Engineer: The target is a VWFA domain-containing protein from Bacillota, possibly just one domain of it. What is the site like?

Analyst: It spans helices and neighbouring loops, mixing acidic patches with exposed hydrophobic side chains.

Engineer: The target sequence is: MSKTVNIVVDASGSMAEDDKNAVVKYLLNGICNVMGTPGFDDVEFALYQWGQESKKIDNLEKAKIEFAGRSPLSGLEELKQIIDENQTMIFVSDGNFNSGDKAHIKKMSVNIIPIFVGIDANRTILQDIATEKVVYSVTDFMQAVYECV

The starting design, a 93-residue minibinder, is: DDDDDDDDDDDDDGKKKKKKLKKLKKRFLGVEKRANGTKLMVERTKRFAERKAKKMPEKEAEEFKQKFYQYADDYKDFVKEKKEEVEAELKKA

Structure prediction before any mutation:
């Protein structure tokens, strides 16, 4: 059975600070390097942004994510309409979102694997949404990606 | 009542300059932390790749390892480049 892993990137304005956006681009390139390797032949990666526009990003390899404003609750509802909650979700964020959003994020997937970005990341809020209560750093992305399989 | 307003233009330029410097110092702390962790990140990535490659046929194992060695080297170059950018901006401030 083929498997889809959904990558959701918090596209809020805080994610454009402190080179977080460049780190996200580097992370996405690393995930592209995993595609097609042994163990991932039957795995697809789908990319979405949660932000002022909440939508699927069609080209992971050349993804351009505009980081601005706040990532609204309505954006989570929009993404929930197009994301299969039975697929694993990699959630990339600095955790700078409202605590009230946690319950909504948790409903987006039966398996949520957060990757935090930034020295000022709120790791606690990200741990609260993590299915296994583990939050990965960008430098540990290999472990996070292999948890998806 | 209005006697403090006459200083706002000079204070506004100083406040704007002060905010820019504060953001730049925060950015520097972030890039410094990344730089201090780069050696460990490179080692972890290479170790992970080598461990996984042992479960692969030799030709696939080598291609897999080289992808992740390059990823680790690219990260090192990325962090170096960003550190140089921030240091140059701090000298201008």
């Amino acid at each position: 059975m083929s498997k889809t892993v959904n990558i959701v990137v918090d596209a809020s304005g805080s994610m454009a600070e402190d080179d977080k956006n460049a780190v996200v681009k580097y992370l996405l390139n690393g995930i592209c390097n995993v595609m097609g390797t042994p163990g991932f032949d039957d795995v697809e990666f789908a990319l979405y942004q949660w932000g002022q526009e909440s939508k699927k990003i069609d080209n992971l390899e050349k993804a351009k994510i505009e980081f601005a404003g706040r990532s609204p609750l309505s954006g989570l509802e929009e993404l929930k309409q197009i994301i299969d909650e039975n697929q694993t979700m990699i959630f990339v964020s600095d955790g700078n979102f409202n605590s009230g959003d946690k319950a909504h994020i948790k409903k987006m997937s039966v398996n949520i694997i957060p990757i935090f970005v930034g020295i000022d990341a709120n790791r606690t809020i990200l741990q609260d949404i993590a299915t296994e209560k583990v939050v990965y750093s960008v430098t540990d992305f290999m472990q996070a990606v292999y948890e998806c399989v | 009542d209005d006697d403090d307003d006459d200083d706002d233009d000079d204070d506004d330029d100083g406040k704007k300059k002060k905010k820019k410097l504060k953001k730049l110092k925060k950015r520097f702390l972030g890039v410094e932390k990344r730089a201090n962790g780069t050696k460990l990140m490179v080692e972890r990535t290479k170790r992970f790749a080598e461990r996984k490659a042992k479960k692969m046929p030799e030709k696939e194992a080598e291609e897999f390892k080289q992808k992740f060695y390059q990823y680790a080297d690219d990260y090192k170059d990325f962090v170096k480049e960003k550190k140089e950018e921030v240091e140059a901006e701090l000298k201008k401030a």

How does it sit?

Analyst: Binder helix 1 sets K26, R27 and R44 against target carboxylates, while helix 2 contributes aromatic rings. All structures and binding changes here are computed by a model, not measured.

Engineer: Each mutant is compared with the template, the best design so far. What does M56Y/F78I do?

Analyst: Predicted binding is much weaker, with no reliable pose. In the template, binder M56 rests on target P38, and binder F78 covers target A22 and V23. Isoleucine may cover less than the ring, but either edit could be responsible.

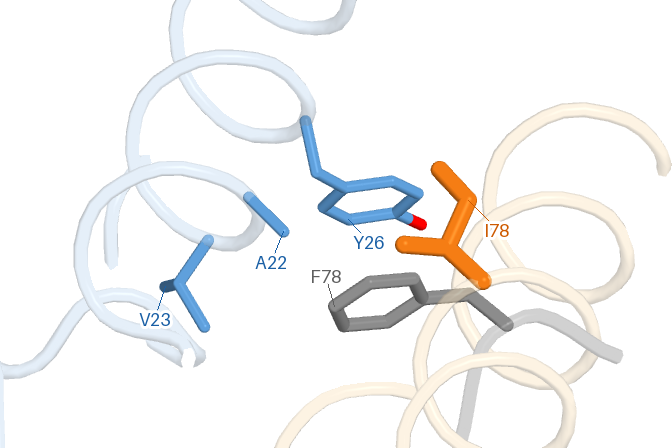
F78I near target A22, V23 and Y26, with the mutant overlaid on the template's pose, the old side chain gray, the new orange and target residues blue. The close-ups each come from a single predicted structure, whose polar contacts are dashed; only those that persist from model to model count as bonds in the text.

Engineer: And F48W/K67Q?

Analyst: This is expected to enhance affinity. The larger ring at binder 48 keeps target Y146 and trades M142 for Q143. Binder Q67 hydrogen-bonds to target T37, where lysine only packed. Binder K52 also gains a salt bridge to target E147, though some packing elsewhere goes. The edits share the credit, and both enter the template.

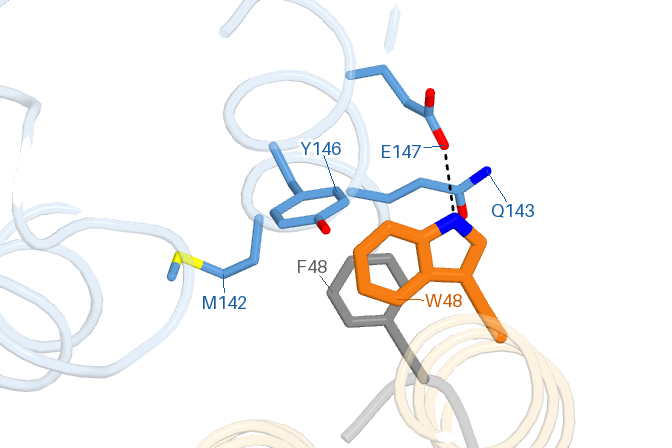
F48W beside target M142, Q143, Y146 and E147.

Engineer: What about L29M/K52R?

Analyst: It is expected to reduce affinity sharply, and no dependable complex emerges. Binder L29 only grazes target I119, whereas binder K52 lies on target Y146 and pairs with E147. Arginine keeps the charge, so its shape may matter, unless the methionine is responsible.

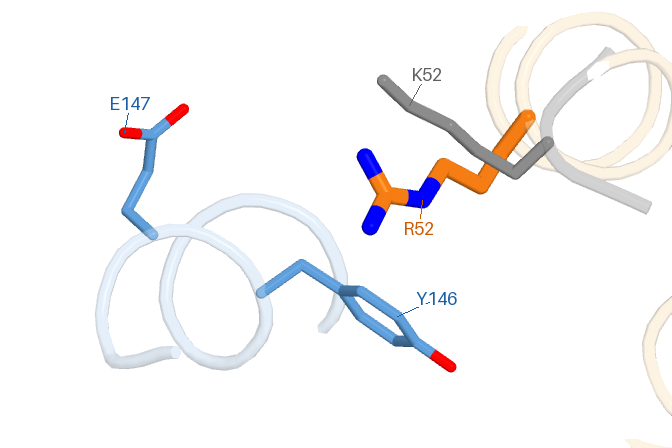
K52R near target Y146 and E147.

Engineer: How does E63Q/F64L fare?

Analyst: Predicted binding is essentially unchanged, so the template stays. Binder 63 still touches target P38, and binder 64 still meets target Y146. Apparently these contacts need neither the charge nor the ring.

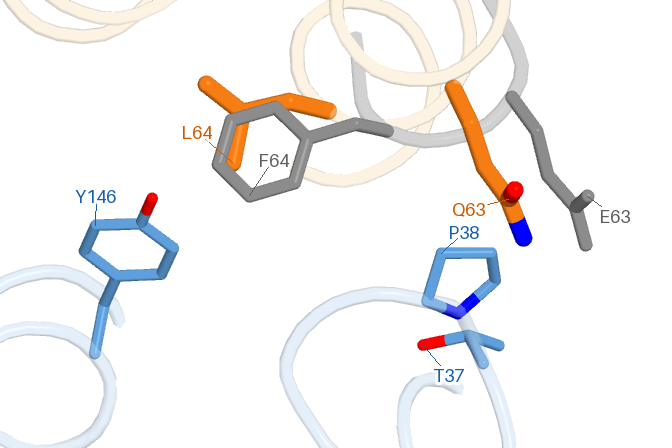
E63Q/F64L with target T37, P38 and Y146.

Engineer: What happens with G30I/T45L?

Analyst: Predicted binding is far weaker, and the placement becomes uncertain. Binder G30 and T45 just brush target I119 and T139, respectively. Larger side chains may crowd helix 1 off the surface.

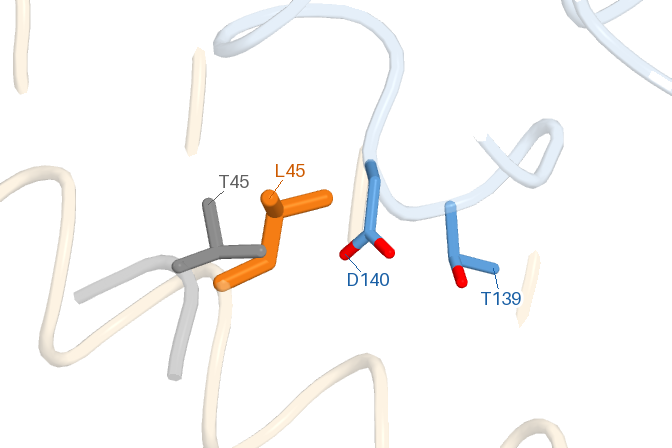
T45L near target T139 and D140.

Engineer: And K26A/M41L?

Analyst: A large drop in affinity is expected, without a trustworthy pose. Alanine cannot make binder K26's salt bridges to target D18 and D120, and branched leucine may fit target T139 less well than binder M41 does.

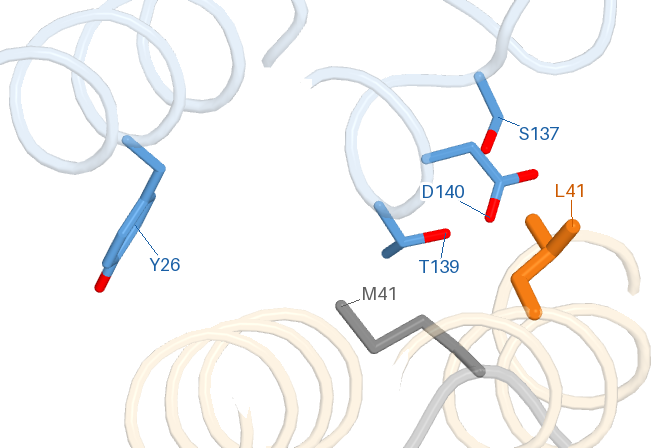
M41L amid target Y26, S137, T139 and D140.

Engineer: What about K26R/M41E?

Analyst: Predicted binding is much weaker here too, with no settled pose. Binder 26 stays positive, which should suit target D18 and D120, but a carboxylate replaces the methionine lying on target T139. Their effects can't be separated.

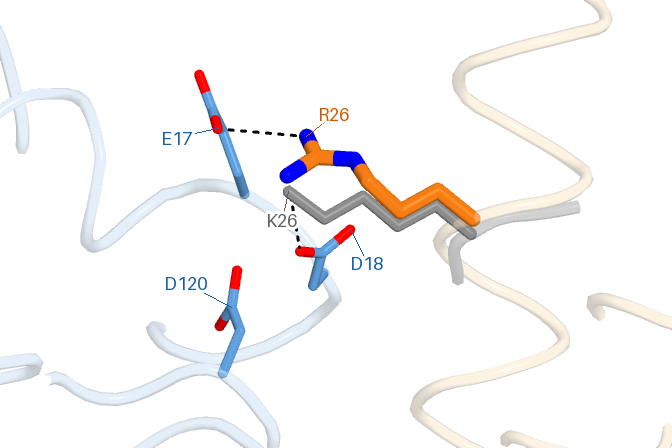
K26R near target E17, D18 and D120.

Engineer: And M41E/W48F?

Analyst: This is expected to reduce affinity greatly, and its pose is unreliable. It repeats the glutamate facing target T139 and shrinks the ring lying on target Q143 and Y146. Phenylalanine permits a pose in the starting design, which casts suspicion on the glutamate.

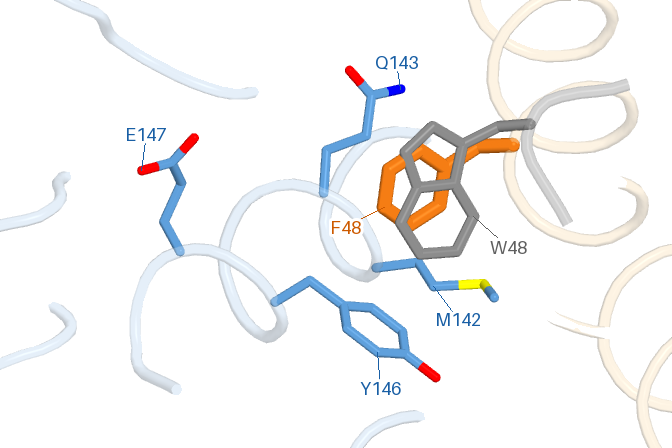
W48F beside target M142, Q143, Y146 and E147.

Engineer: What does L29S/M41G give?

Analyst: Much weaker predicted binding, and no convincing arrangement. Serine replaces a leucine that scarcely reaches target I119. Glycine removes the side chain covering target T139 and may loosen helix 1.

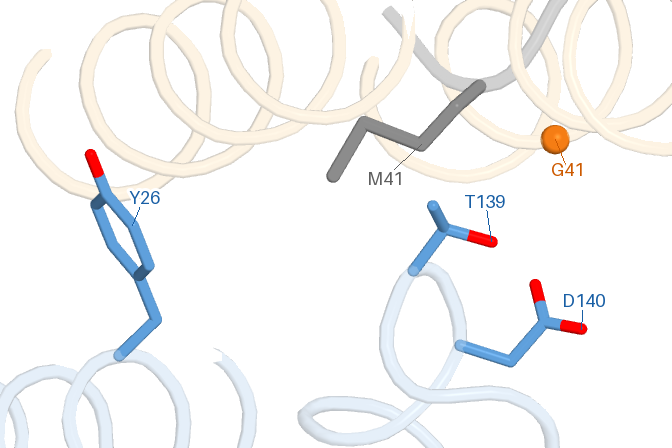
M41G near target Y26, T139 and D140.

Engineer: How about E60D?

Analyst: Predicted binding is stronger, and D60 joins the template. Both acids, early in binder helix 2, pack against target P38, so the contacts don't explain the gain.

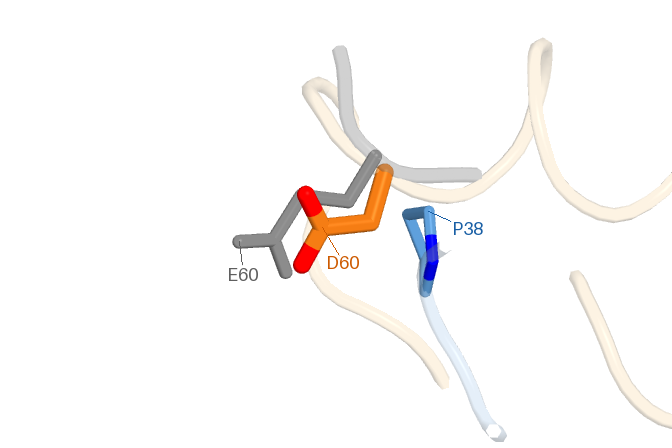
E60D beside target P38.

Engineer: What does M41E do alone?

Analyst: It is expected to reduce affinity substantially. The glutamate still touches target T139 and adds hydrogen bonds to it and S137. However, binder K33 leaves target I119, binder R34 loses its hydrogen bond to target D18's backbone, and binder Y75 comes off target T139. Perhaps a charge near target D140 shifts the helix at a cost the new bonds cannot repay.

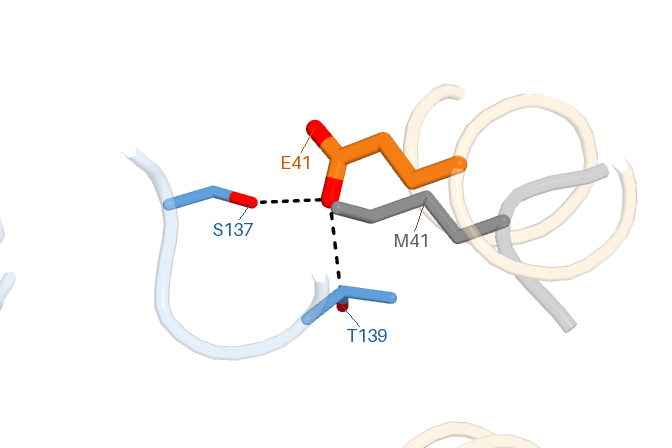
M41E with target S137 and T139.

Engineer: And F64K/F68W?

Analyst: Predicted binding is far weaker, with the pose unresolved. Binder F64 lies on target Y146, and binder F68 against target F40 and M142. Lysine brings charge into this hydrophobic patch, and tryptophan may overfill it.

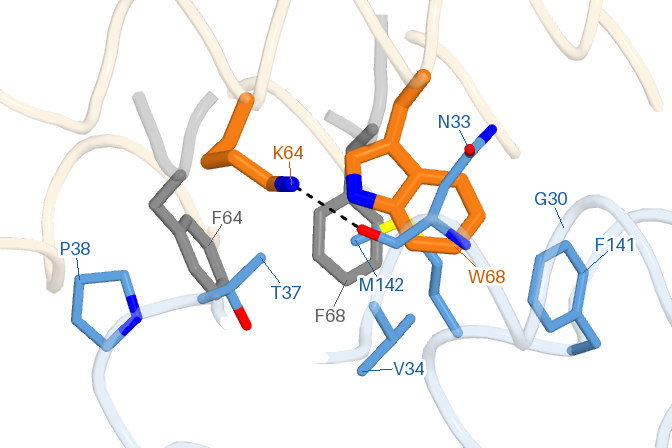
F64K/F68W near target V34, T37, P38, F141 and M142.

Engineer: What about R34F/K82A?

Analyst: Affinity is expected to fall steeply, and no pose is credible. Phenylalanine cannot donate binder R34's hydrogen bond to the backbone of target D18, while alanine removes the lysine resting on target D19. Both take positive charge away from an acidic loop.

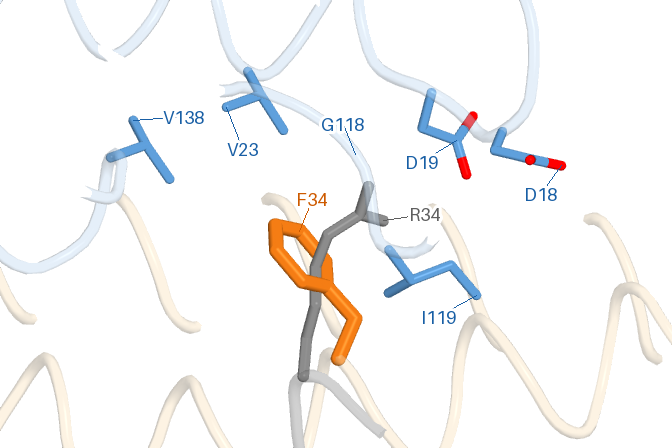
R34F near target D18, D19, V23 and I119.

Engineer: How does G30A/D74G do?

Analyst: It is expected to enhance affinity, and both edits are carried forward. Binder A30's methyl packs against target D18 and I119, where glycine hardly reaches I119. Binder 74 loses a faint contact with target N33 and still skims Y26. Binder K26 also gains a salt bridge to target E17. Alanine plausibly fills a gap too small for isoleucine, but neither edit is isolated.

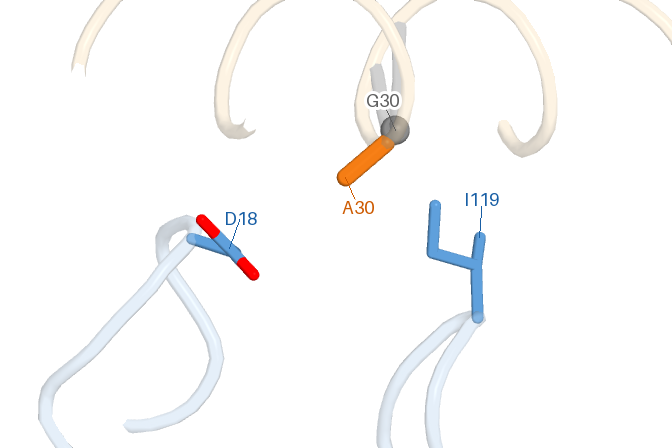
G30A beside target D18 and I119.

Engineer: And L29K/R34Y?

Analyst: Predicted binding is much weaker. Binder K29 makes no lasting contact, whereas leucine grazes target I119. Binder Y34 moves onto I119, giving up arginine's hydrogen bond to target D18 and its packing on V23. Binder K26 also loses its salt bridges to target E17 and D18.

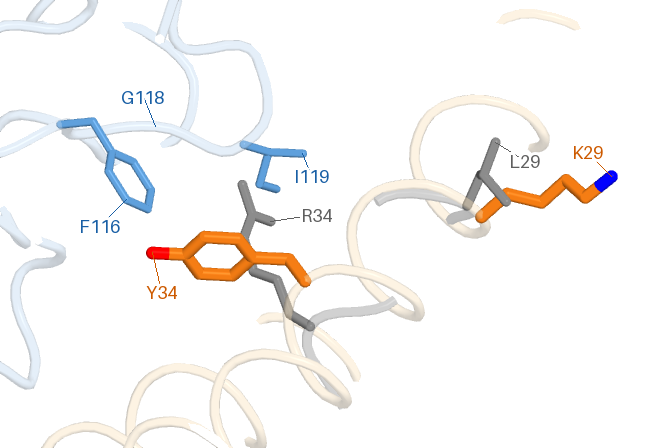
L29K/R34Y near target F116, G118 and I119, with the template's binder overlaid on the new pose.

Engineer: What about T45S/E58G?

Analyst: A large reduction in affinity is expected. In this template, binder T45 hydrogen-bonds to target Q143, but serine only skirts target T139 and D140. The salt bridges from binder K26 to target D120 and binder K52 to target E147 also go. Binder 58 has no persistent contact either way, though glycine could destabilize helix 2.

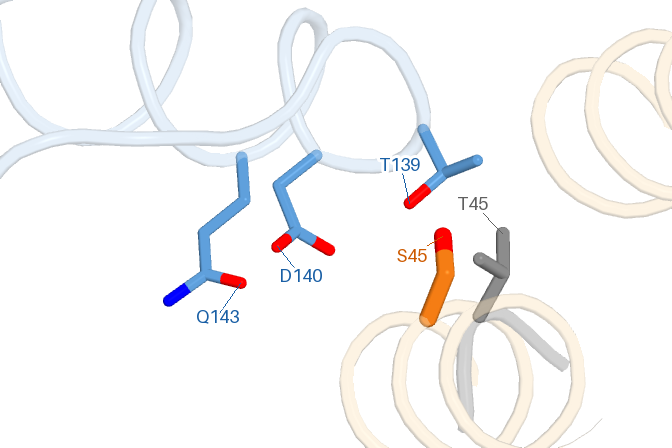
T45S near target T139, D140 and Q143.

Engineer: And R34Y alone?

Analyst: Predicted binding is far weaker, so this edit suffices for a large loss. Tyrosine again settles on target I119, abandoning V23 and the backbone of D18, and binder R27 loses packing on target D18. That acidic loop seems to prefer a flexible, positive hydrogen-bond donor to a ring.

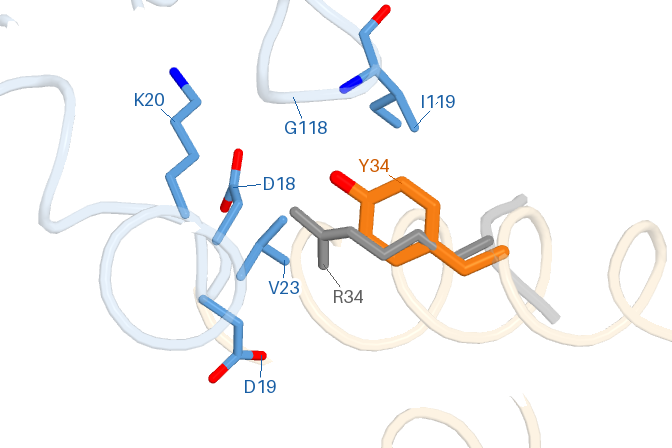
R34Y amid target D18, D19, V23 and I119.

Engineer: Which design is best overall?

Analyst: The template carrying G30A/F48W/E60D/K67Q/D74G, with a confidently modelled interface and much stronger predicted binding than the start.

Its sequence is: DDDDDDDDDDDDDGKKKKKKLKKLKKRFLAVEKRANGTKLMVERTKRWAERKAKKMPEKDAEEFKQQFYQYADGYKDFVKEKKEEVEAELKKA

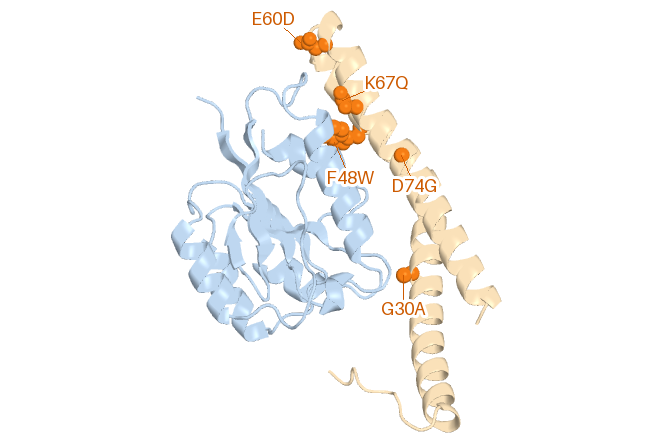
The final complex, with the target pale blue, the binder pale orange and side chains that differ from the start as orange spheres.

Engineer: What does this target want from a binder?

Analyst: The predictions favor positive side chains facing its acids: binder K26, R27 and R34 around target E17, D18, D19 and D120, binder R44 at target D140, and binder K52 at target E147. They favor aromatic packing too: binder W48 on target Y146, binder F68 on target F40 and M142, and binder Y71, Y75 and F78 around target Y26.

Binder 30 seems to suit a small alanine, 41 methionine, 45 threonine and 60 aspartate. Q67 and G74 arrive only with partner edits, so their own value is uncertain, while binder 63 and 64 tolerate glutamine and leucine. The clearest things to avoid are glutamate at binder 41 and tyrosine at 34. Paired edits also caution against bulk at binder 30, 45 or 68, and glycine at 41 or 58.